A tyrosine sits between a leucine and a proline, just where a helix gives way to a loop, in odorant-binding protein 20 from Ditrysia. Around it lie greasy helical side chains, an aspartate and the tail of the protein chain. This was the target site for a 65-residue helical minibinder.

The target sequence, possibly one domain of the protein: MGQDFIEICQIFFLDQVGHINEGIFVENHNVMCYIACIYKLTQAVKNNKLNLDLLIKQIDILYPTDMKEEVKKSVYACIHVQDNYDDMCEAIFYTTKCFYEFDPTYFIFA

The starting binder: PLTPEEAREIERKKIEGFLALVIRAYNALAKKVREAGSASRREITMLNILQFMIDILIEQLEELN

The two are predicted to dock like this:
């Protein structure tokens, strides 16, 4: 389980994942699982889904005060997108894409 | 089939590889900020996120020993 995601986080996908902050979401399952792996690494995934409480906690810890509320708005608006997908990688990918489209200015992805 | 030690070594190498990538990203951004003399709010946040990832990965490596 964790080993599979670590493998998917490999650098082989840098040309396909290097422009996510610029709104380029390549619809490749390996790219989708890379995004999921990053969220899992940063402890925002529970039961194969992005967890609202964990995401809010991370925002409170990592973001400056003036950015926290704007970033949280995208989370509240988009967290339900993942419920439309059975596959975790797809669920997280399209939810993340929603975060970007909601407010590109406040979207930050590592 | 892999022995437990062989599986642990494979996992360690994967984590070390990803850690090296995150450290490179951190250093590149830190260099850009240093040369510019200032950091935007987005750049500060990205540095914080990258540092958080580095801390987690180091912790994971320590647990494998």
């Amino acid at each position: 389980m964790g080993q599979d995601f670590i493998e998917i986080c490999q650098i082989f996908f840098l040309d396909q994942v290097g422009h996510i902050n610029e709104g380029i979401f390549v619809e490749n399952h390996n790219v989708m699982c890379y995004i999921a792996c990053i969220y899992k690494l940063t402890q925002a995934v529970k039961n194969n889904k992005l967890n609202l409480d964990l995401l809010i906690k991370q925002i409170d810890i990592l973001y400056p005060t003036d950015m926290k509320e704007e970033v949280k708005k995208s989370v509240y608006a988009c967290i339900h997108v993942q419920d439309n997908y059975d596959d975790m990688c797809e669920a997280i990918f399209y939810t993340t894409k929603c975060f970007y489209e909601f407010d590109p200015t406040y979207f930050i992805f590592a | 089939p892999l022995t437990p030690e062989e599986a642990r070594e494979i996992e360690r190498k994967k984590i070390e590889g990803f850690l090296a990538l995150v450290i490179r990203a951190y250093n590149a951004l830190a260099k850009k900020v240093r040369e510019a003399g200032s950091a935007s709010r987005r750049e500060i946040t990205m540095l914080n996120i990258l540092q958080f990832m580095i801390d987690i990965l180091i912790e994971q490596l320590e647990e494998l020993n």

Every structure and outcome here was computed, by comparing predicted interfaces, and none was measured.

At the start, the binder's second helix made most of the contacts, running from target D66 and I108, past that tyrosine, Y63, to L62 and L41. Its first helix added contacts through K14 and F18. Each trial made replacements in the binder and was compared with the working design, the best one up to that point.

## Trial 1: Along the second helix

R42K/T45A/F52Y changed an arginine that hydrogen-bonded to the backbone of target T105 and F107 and leaned on I108, a threonine touching Y63 and I108, and a phenylalanine resting on T42, Q58 and L62.

The modelled interaction got much stronger, and this became the working design. Binder K42 kept the arginine's contacts, A45 touched just Y63, and Y52 gave up Q58 but hydrogen-bonded to the backbone of target T42. Binder R41, I44 and N48 picked up target M67, P64 and L62, respectively. The small alanine may have let the helix settle closer while the tyrosine hydroxyl anchored it, though the three effects could not be separated.

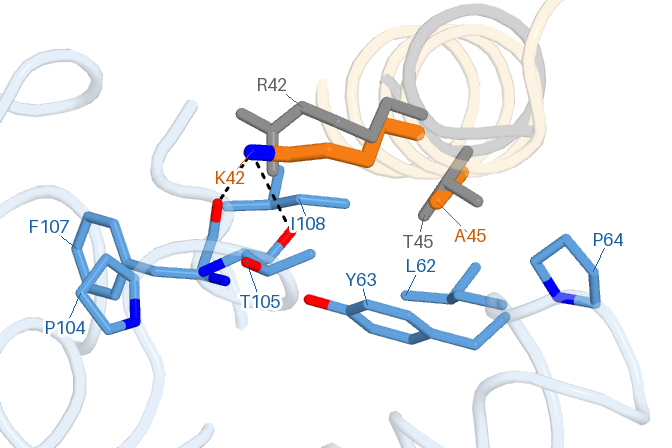
R42K and T45A near target Y63, T105, F107 and I108, with old side chains in gray, new ones in orange and target residues in blue. Here and below, any dashes link polar atoms that lie close in one sampled model; the description keeps to bonds found in a majority of the models.

## Trial 2: Three charged side chains

Binder E11 lay against target F5, K14 grazed Q10, and K42 held the backbone of the target's tail. E11V/K14Q/K42R replaced all three.

The combination was predicted to be tolerated, with no real gain, and was not kept. V11 met target I6, Q14 brushed I6 and Q10, and R42 reproduced the lysine's contacts. Either basic side chain can donate hydrogen bonds to backbone carbonyls, which may explain the easy exchange.

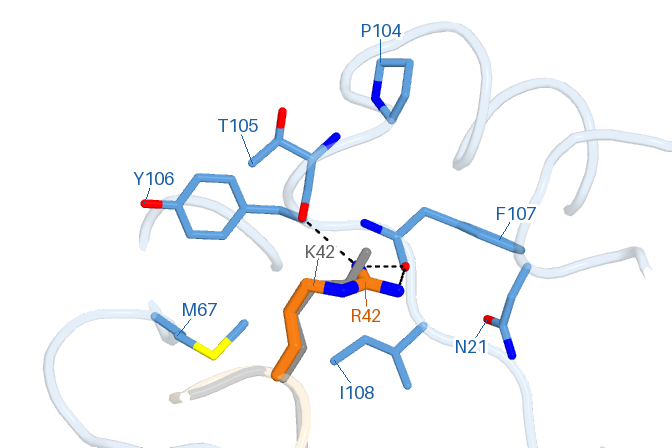
K42R beside target T105, F107 and I108.

## Trial 3: The far end of the second helix

L50I/I56K/L57M altered a leucine that barely reached target A110, an isoleucine on L41 and T42, and a leucine on L41.

The variant came out behind in the prediction. I50 and M57 kept their predecessors' partners, but K56 shifted to target Q43, and binder Y52 lost its backbone hydrogen bond. Putting a charge where a hydrophobic side chain had covered target L41 is a plausible cause, although it was not tested alone.

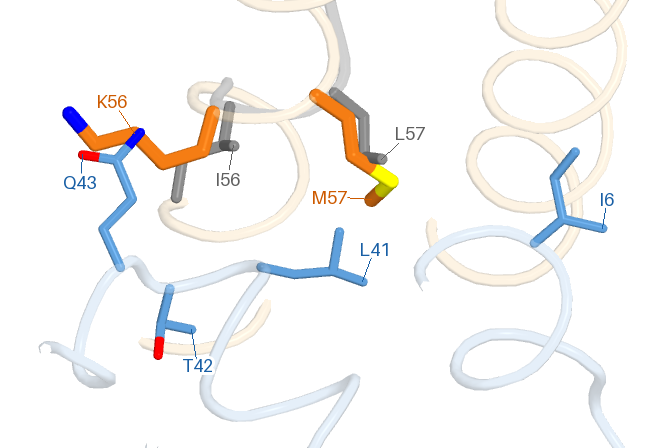
I56K and L57M with target L41, T42 and Q43.

## Trial 4: Two valines and a tyrosine

Binder M46 nestled against target I108 and A110, I49 against L62, Y63 and A110, and I56 against L41 and T42. The replacements were M46V/I49V/I56Y.

By the model, this variant was far less likely to bind, and it could not be placed reliably on the target. Shortening two central side chains may have hollowed out the hydrophobic contact, or the tyrosine may have been too bulky.

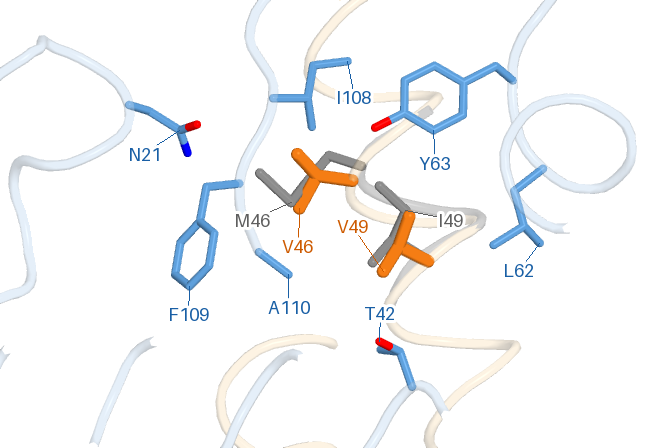
M46V and I49V among target L62, Y63, I108 and A110.

## Trial 5: Arginine at position 11

E11R reversed the charge of the first-helix glutamate that touched target F5.

The prediction hardly moved, and the working design stayed. R11 only skimmed target F5, I6 and I8, suggesting a peripheral position where charge mattered little.

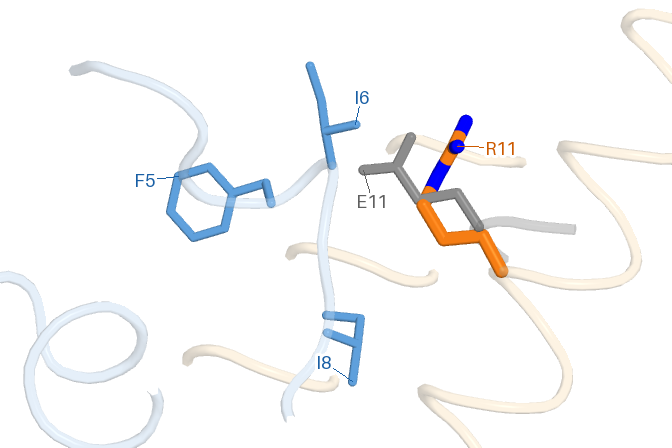
E11R near target F5, I6 and I8.

## Trial 6: Beside the proline

Binder I44 rested on target P64, and I44H put a histidine in its place.

This replacement was predicted to be damaging. H44 still touched P64, so the contacts alone did not explain the drop. A polar imidazole may be a poorer match than isoleucine for the proline's hydrocarbon ring.

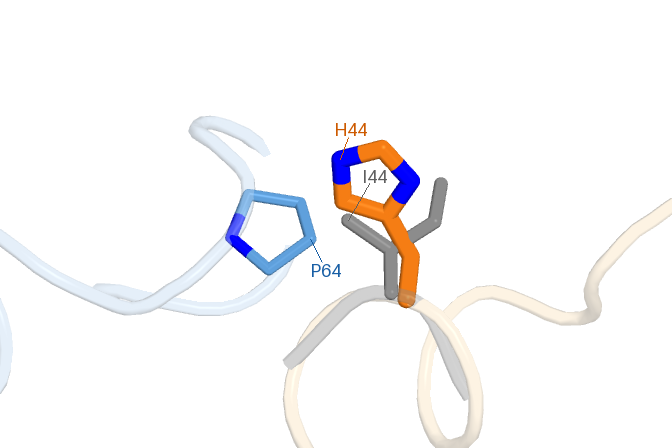
I44H against target P64.

## Trial 7: Two rings and an acid

L21W/K42D/N48F involved both helices. Binder L21 touched target I11, K42 bonded to the backbone of T105 and F107, and N48 both contacted L62 and hydrogen-bonded to its backbone.

The set was expected to reduce affinity sharply, and no trustworthy pose emerged. Neither aspartate nor phenylalanine can donate the side-chain hydrogen bonds that lysine and asparagine can, and tryptophan needs much more room than leucine. Any of these could have contributed.

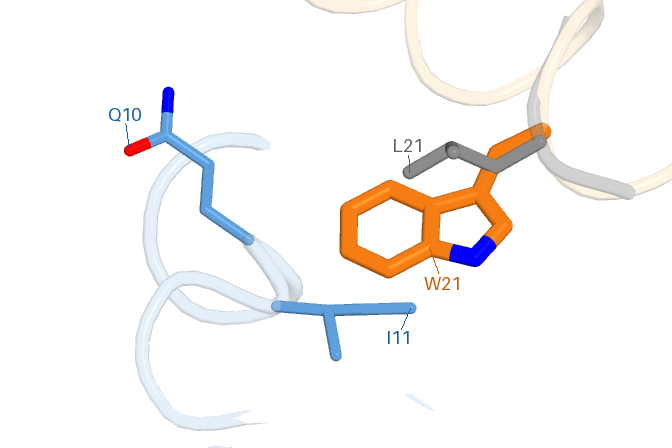
L21W near target Q10 and I11, with the variant overlaid on the earlier design's pose.

## Trial 8: Positions 41, 45 and 52

Binder R41 formed a salt bridge with target D66 and touched M67, A45 sat against Y63, and Y52 contacted T42 and L62 while bonding to the T42 backbone. R41Q/A45M/Y52W changed each of them.

The modelled interaction became much weaker, leaving the binder's position uncertain. Methionine may have crowded target Y63, and tryptophan lacks the tyrosine's hydroxyl. The charge at 41 disappeared too, so the blame could not be assigned.

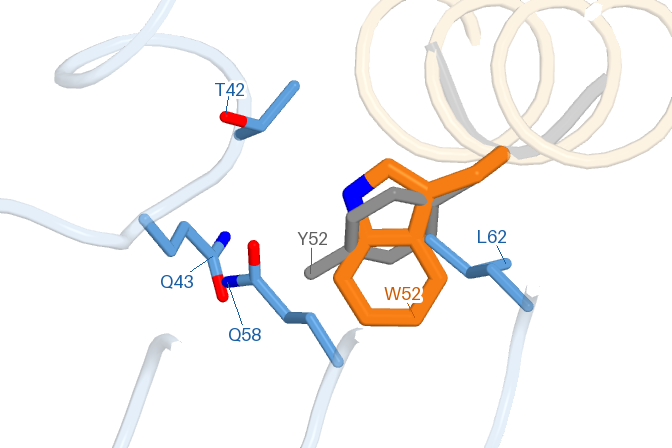
Y52W by target T42, Q58 and L62, shown with the variant superimposed on the earlier design's pose.

## Trial 9: Lysine at position 11

E11K again replaced the glutamate lying against target F5.

Predicted binding was essentially unchanged, and the lysine was not adopted. K11 found no consistent partner on the target, so the contact with F5 appeared dispensable.

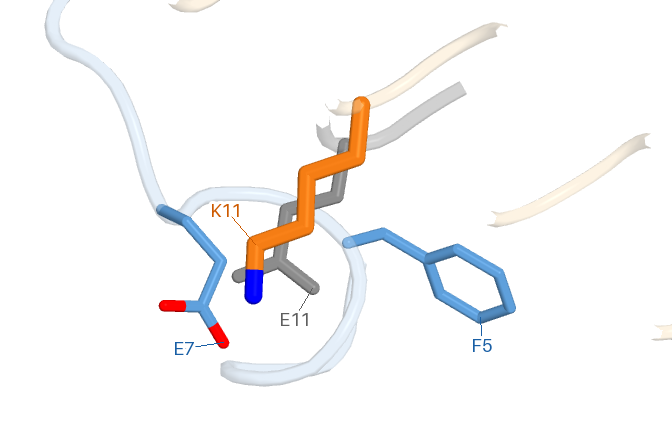
E11K with target F5 and E7.

## Trial 10: Polar side chains on both helices

K14E/M46N/L57K replaced a lysine just within reach of target Q10, the methionine on I108 and A110, and the leucine on L41.

This variant fell far behind in the prediction, with no dependable binding pose. Two hydrophobic contacts had been handed to polar side chains, which are costly to bury. That seems a likelier cause than the change at the lightly engaged position 14.

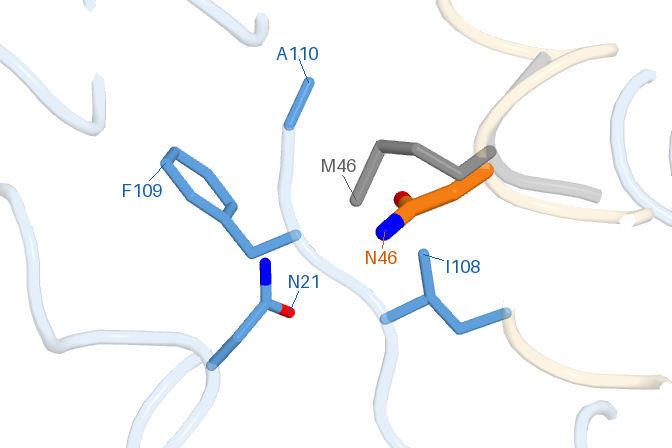
M46N beside target I108, F109 and A110.

## Trial 11: Serine at position 41

R41S shortened the arginine that paired with target D66 and lay against M67.

The replacement was predicted to be advantageous and was carried into the working design. S41 traded the salt bridge for a hydrogen bond to D66, kept M67 and added P64. On the first helix, binder E11 left target F5, and both E11 and K14 now touched I6. A compact serine may fit this loop better, satisfying the aspartate without pinning down a long, flexible side chain.

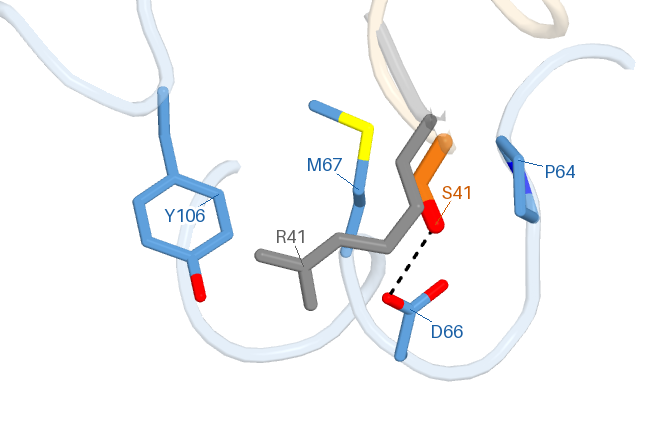
R41S with target P64, D66 and M67.

## Trial 12: Serine at position 48

Binder N48 touched target L62 and hydrogen-bonded to its backbone. N48S offered a shorter polar side chain.

The model found the variant about equally likely to bind, so asparagine stayed. S48 preserved both interactions, suggesting that a hydroxyl could stand in for the amide. Binder I49 gained target A110, while K14 lost I6 and S41 lost P64.

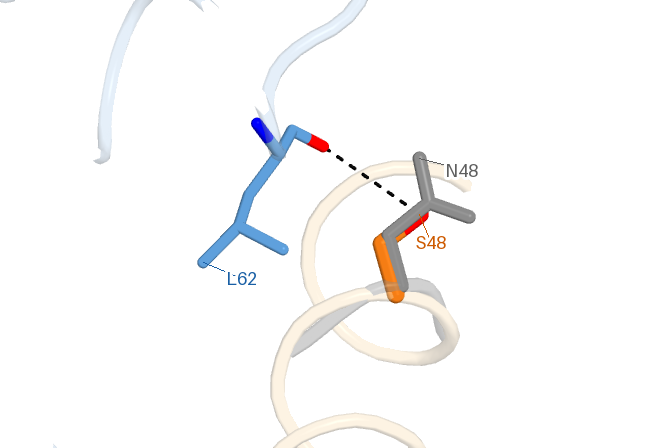
N48S next to target L62.

## Trial 13: Threonine, aspartate and phenylalanine

E11T/S41D/A45F changed the glutamate on target I6, the serine that bonded to D66 and touched P64 and M67, and the alanine on Y63.

Together they were predicted to be severely damaging, and the model produced no convincing complex. Binder D41 would face the like charge of target D66, while F45 would put a large ring where a methyl group had sufficed. Both are likelier culprits than the change at the permissive position 11.

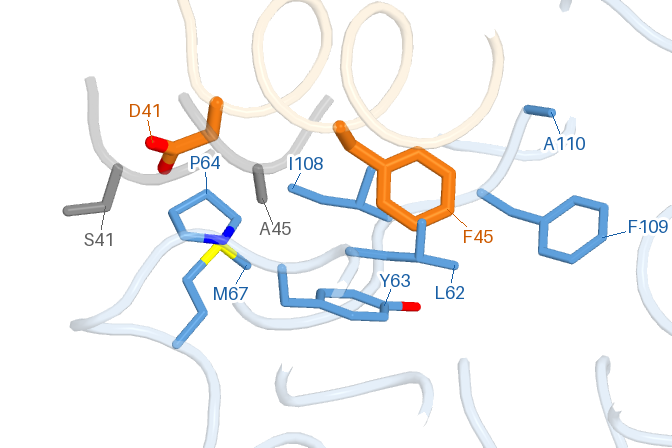
S41D and A45F around target Y63, P64 and M67.

## Trial 14: Across the interface

Binder E11 touched target I6, K42 held T105, F107 and I108, and L57 lay on L41. They were replaced in E11Q/K42R/L57Y.

The modelled interaction got weaker. Q11 had no steady partner, R42 kept the tail contacts, and Y57 stayed on target L41. Binder Y52 gained a hydrogen bond to target Q58 and M53 reached T42 and A110, but I56 lost L41. Since changes at 11 and 42 had been tolerated before, the bulky Y57 is the main suspect, perhaps by displacing its neighbor.

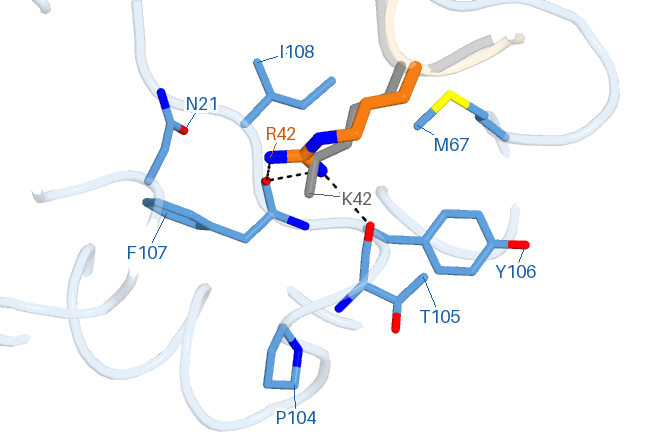
K42R alongside target T105, F107 and I108.

## Trial 15: An isomer at position 56

I56L rearranged the branching of an isoleucine that rested on target L41.

The swap was predicted to be neutral and was not retained. L56 touched target T42 instead, while binder I15 and F18 picked up I8 and K14 lost I6. Similar size and hydrophobicity probably let leucine serve about as well.

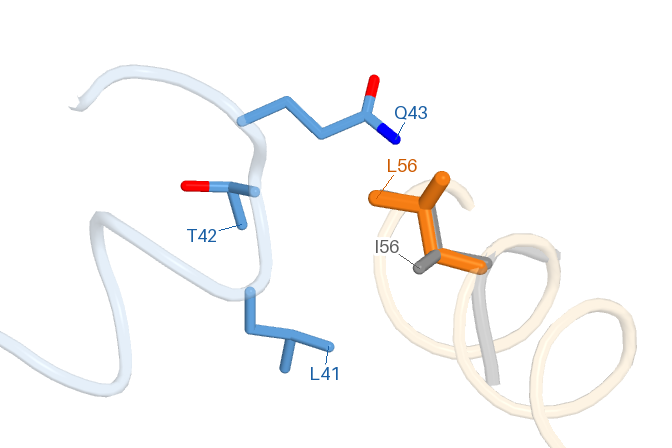
I56L with target L41, T42 and Q43.

## Trial 16: Arginine at position 42

K42R, on its own, replaced the lysine that bonded to the backbone of target T105 and F107 and leaned on I108.

It came out level in the prediction, and lysine remained. R42 kept the F107 bond and the I108 contact but not the T105 bond. This suggests that the gain in trial 1 owed more to T45A, F52Y or both than to R42K.

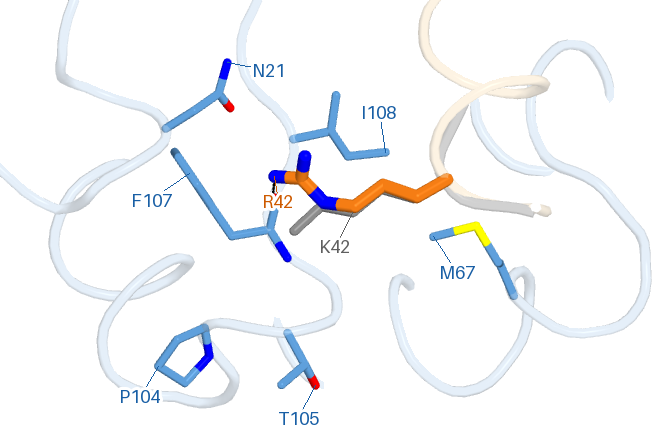
K42R near target P104, T105, F107 and I108.

## What this target wants

The best design came from trial 11 and carried R41S/R42K/T45A/F52Y. Its interface was confidently modelled, and it was predicted to bind far better than the starting binder.

Its sequence: PLTPEEAREIERKKIEGFLALVIRAYNALAKKVREAGSASSKEIAMLNILQYMIDILIEQLEELN

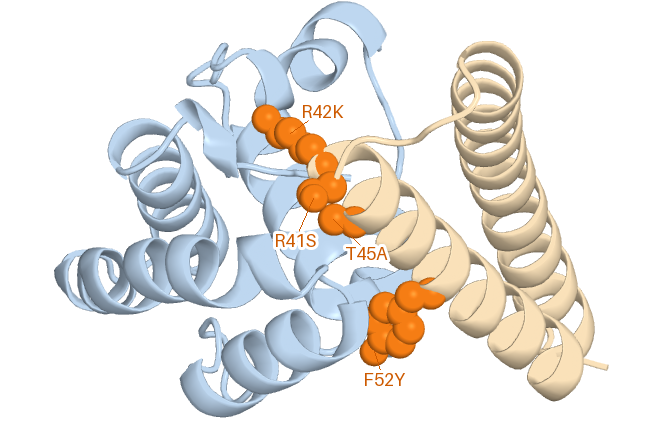
The whole final complex, with the target in pale blue, the binder in pale orange and the side chains that differ from the start as orange spheres.

The predictions favor an interface carried by the binder's second helix, with aliphatic side chains along it: I44 on target P64, M46 on I108 and A110, I49 on L62 and Y63, and isoleucine or leucine at 56 with L57 by target L41 and T42. The first helix adds F18 on target I38 and L41, a contact never varied, while position 11 accepts either charge.

Around that core, they favor well-placed hydrogen-bond donors: serine at binder position 41 for target D66, lysine or arginine at 42 for the tail backbone, asparagine or serine at 48 for the L62 backbone, and tyrosine at 52 for the T42 backbone.

They argue against histidine at 44. On the weaker evidence of combined replacements, they also disfavor acids at 41 and 42, polar or shortened side chains in the hydrophobic core, and larger rings at 48, 52, 56 and 57. Opposite target Y63, they favor keeping binder position 45 as small as alanine.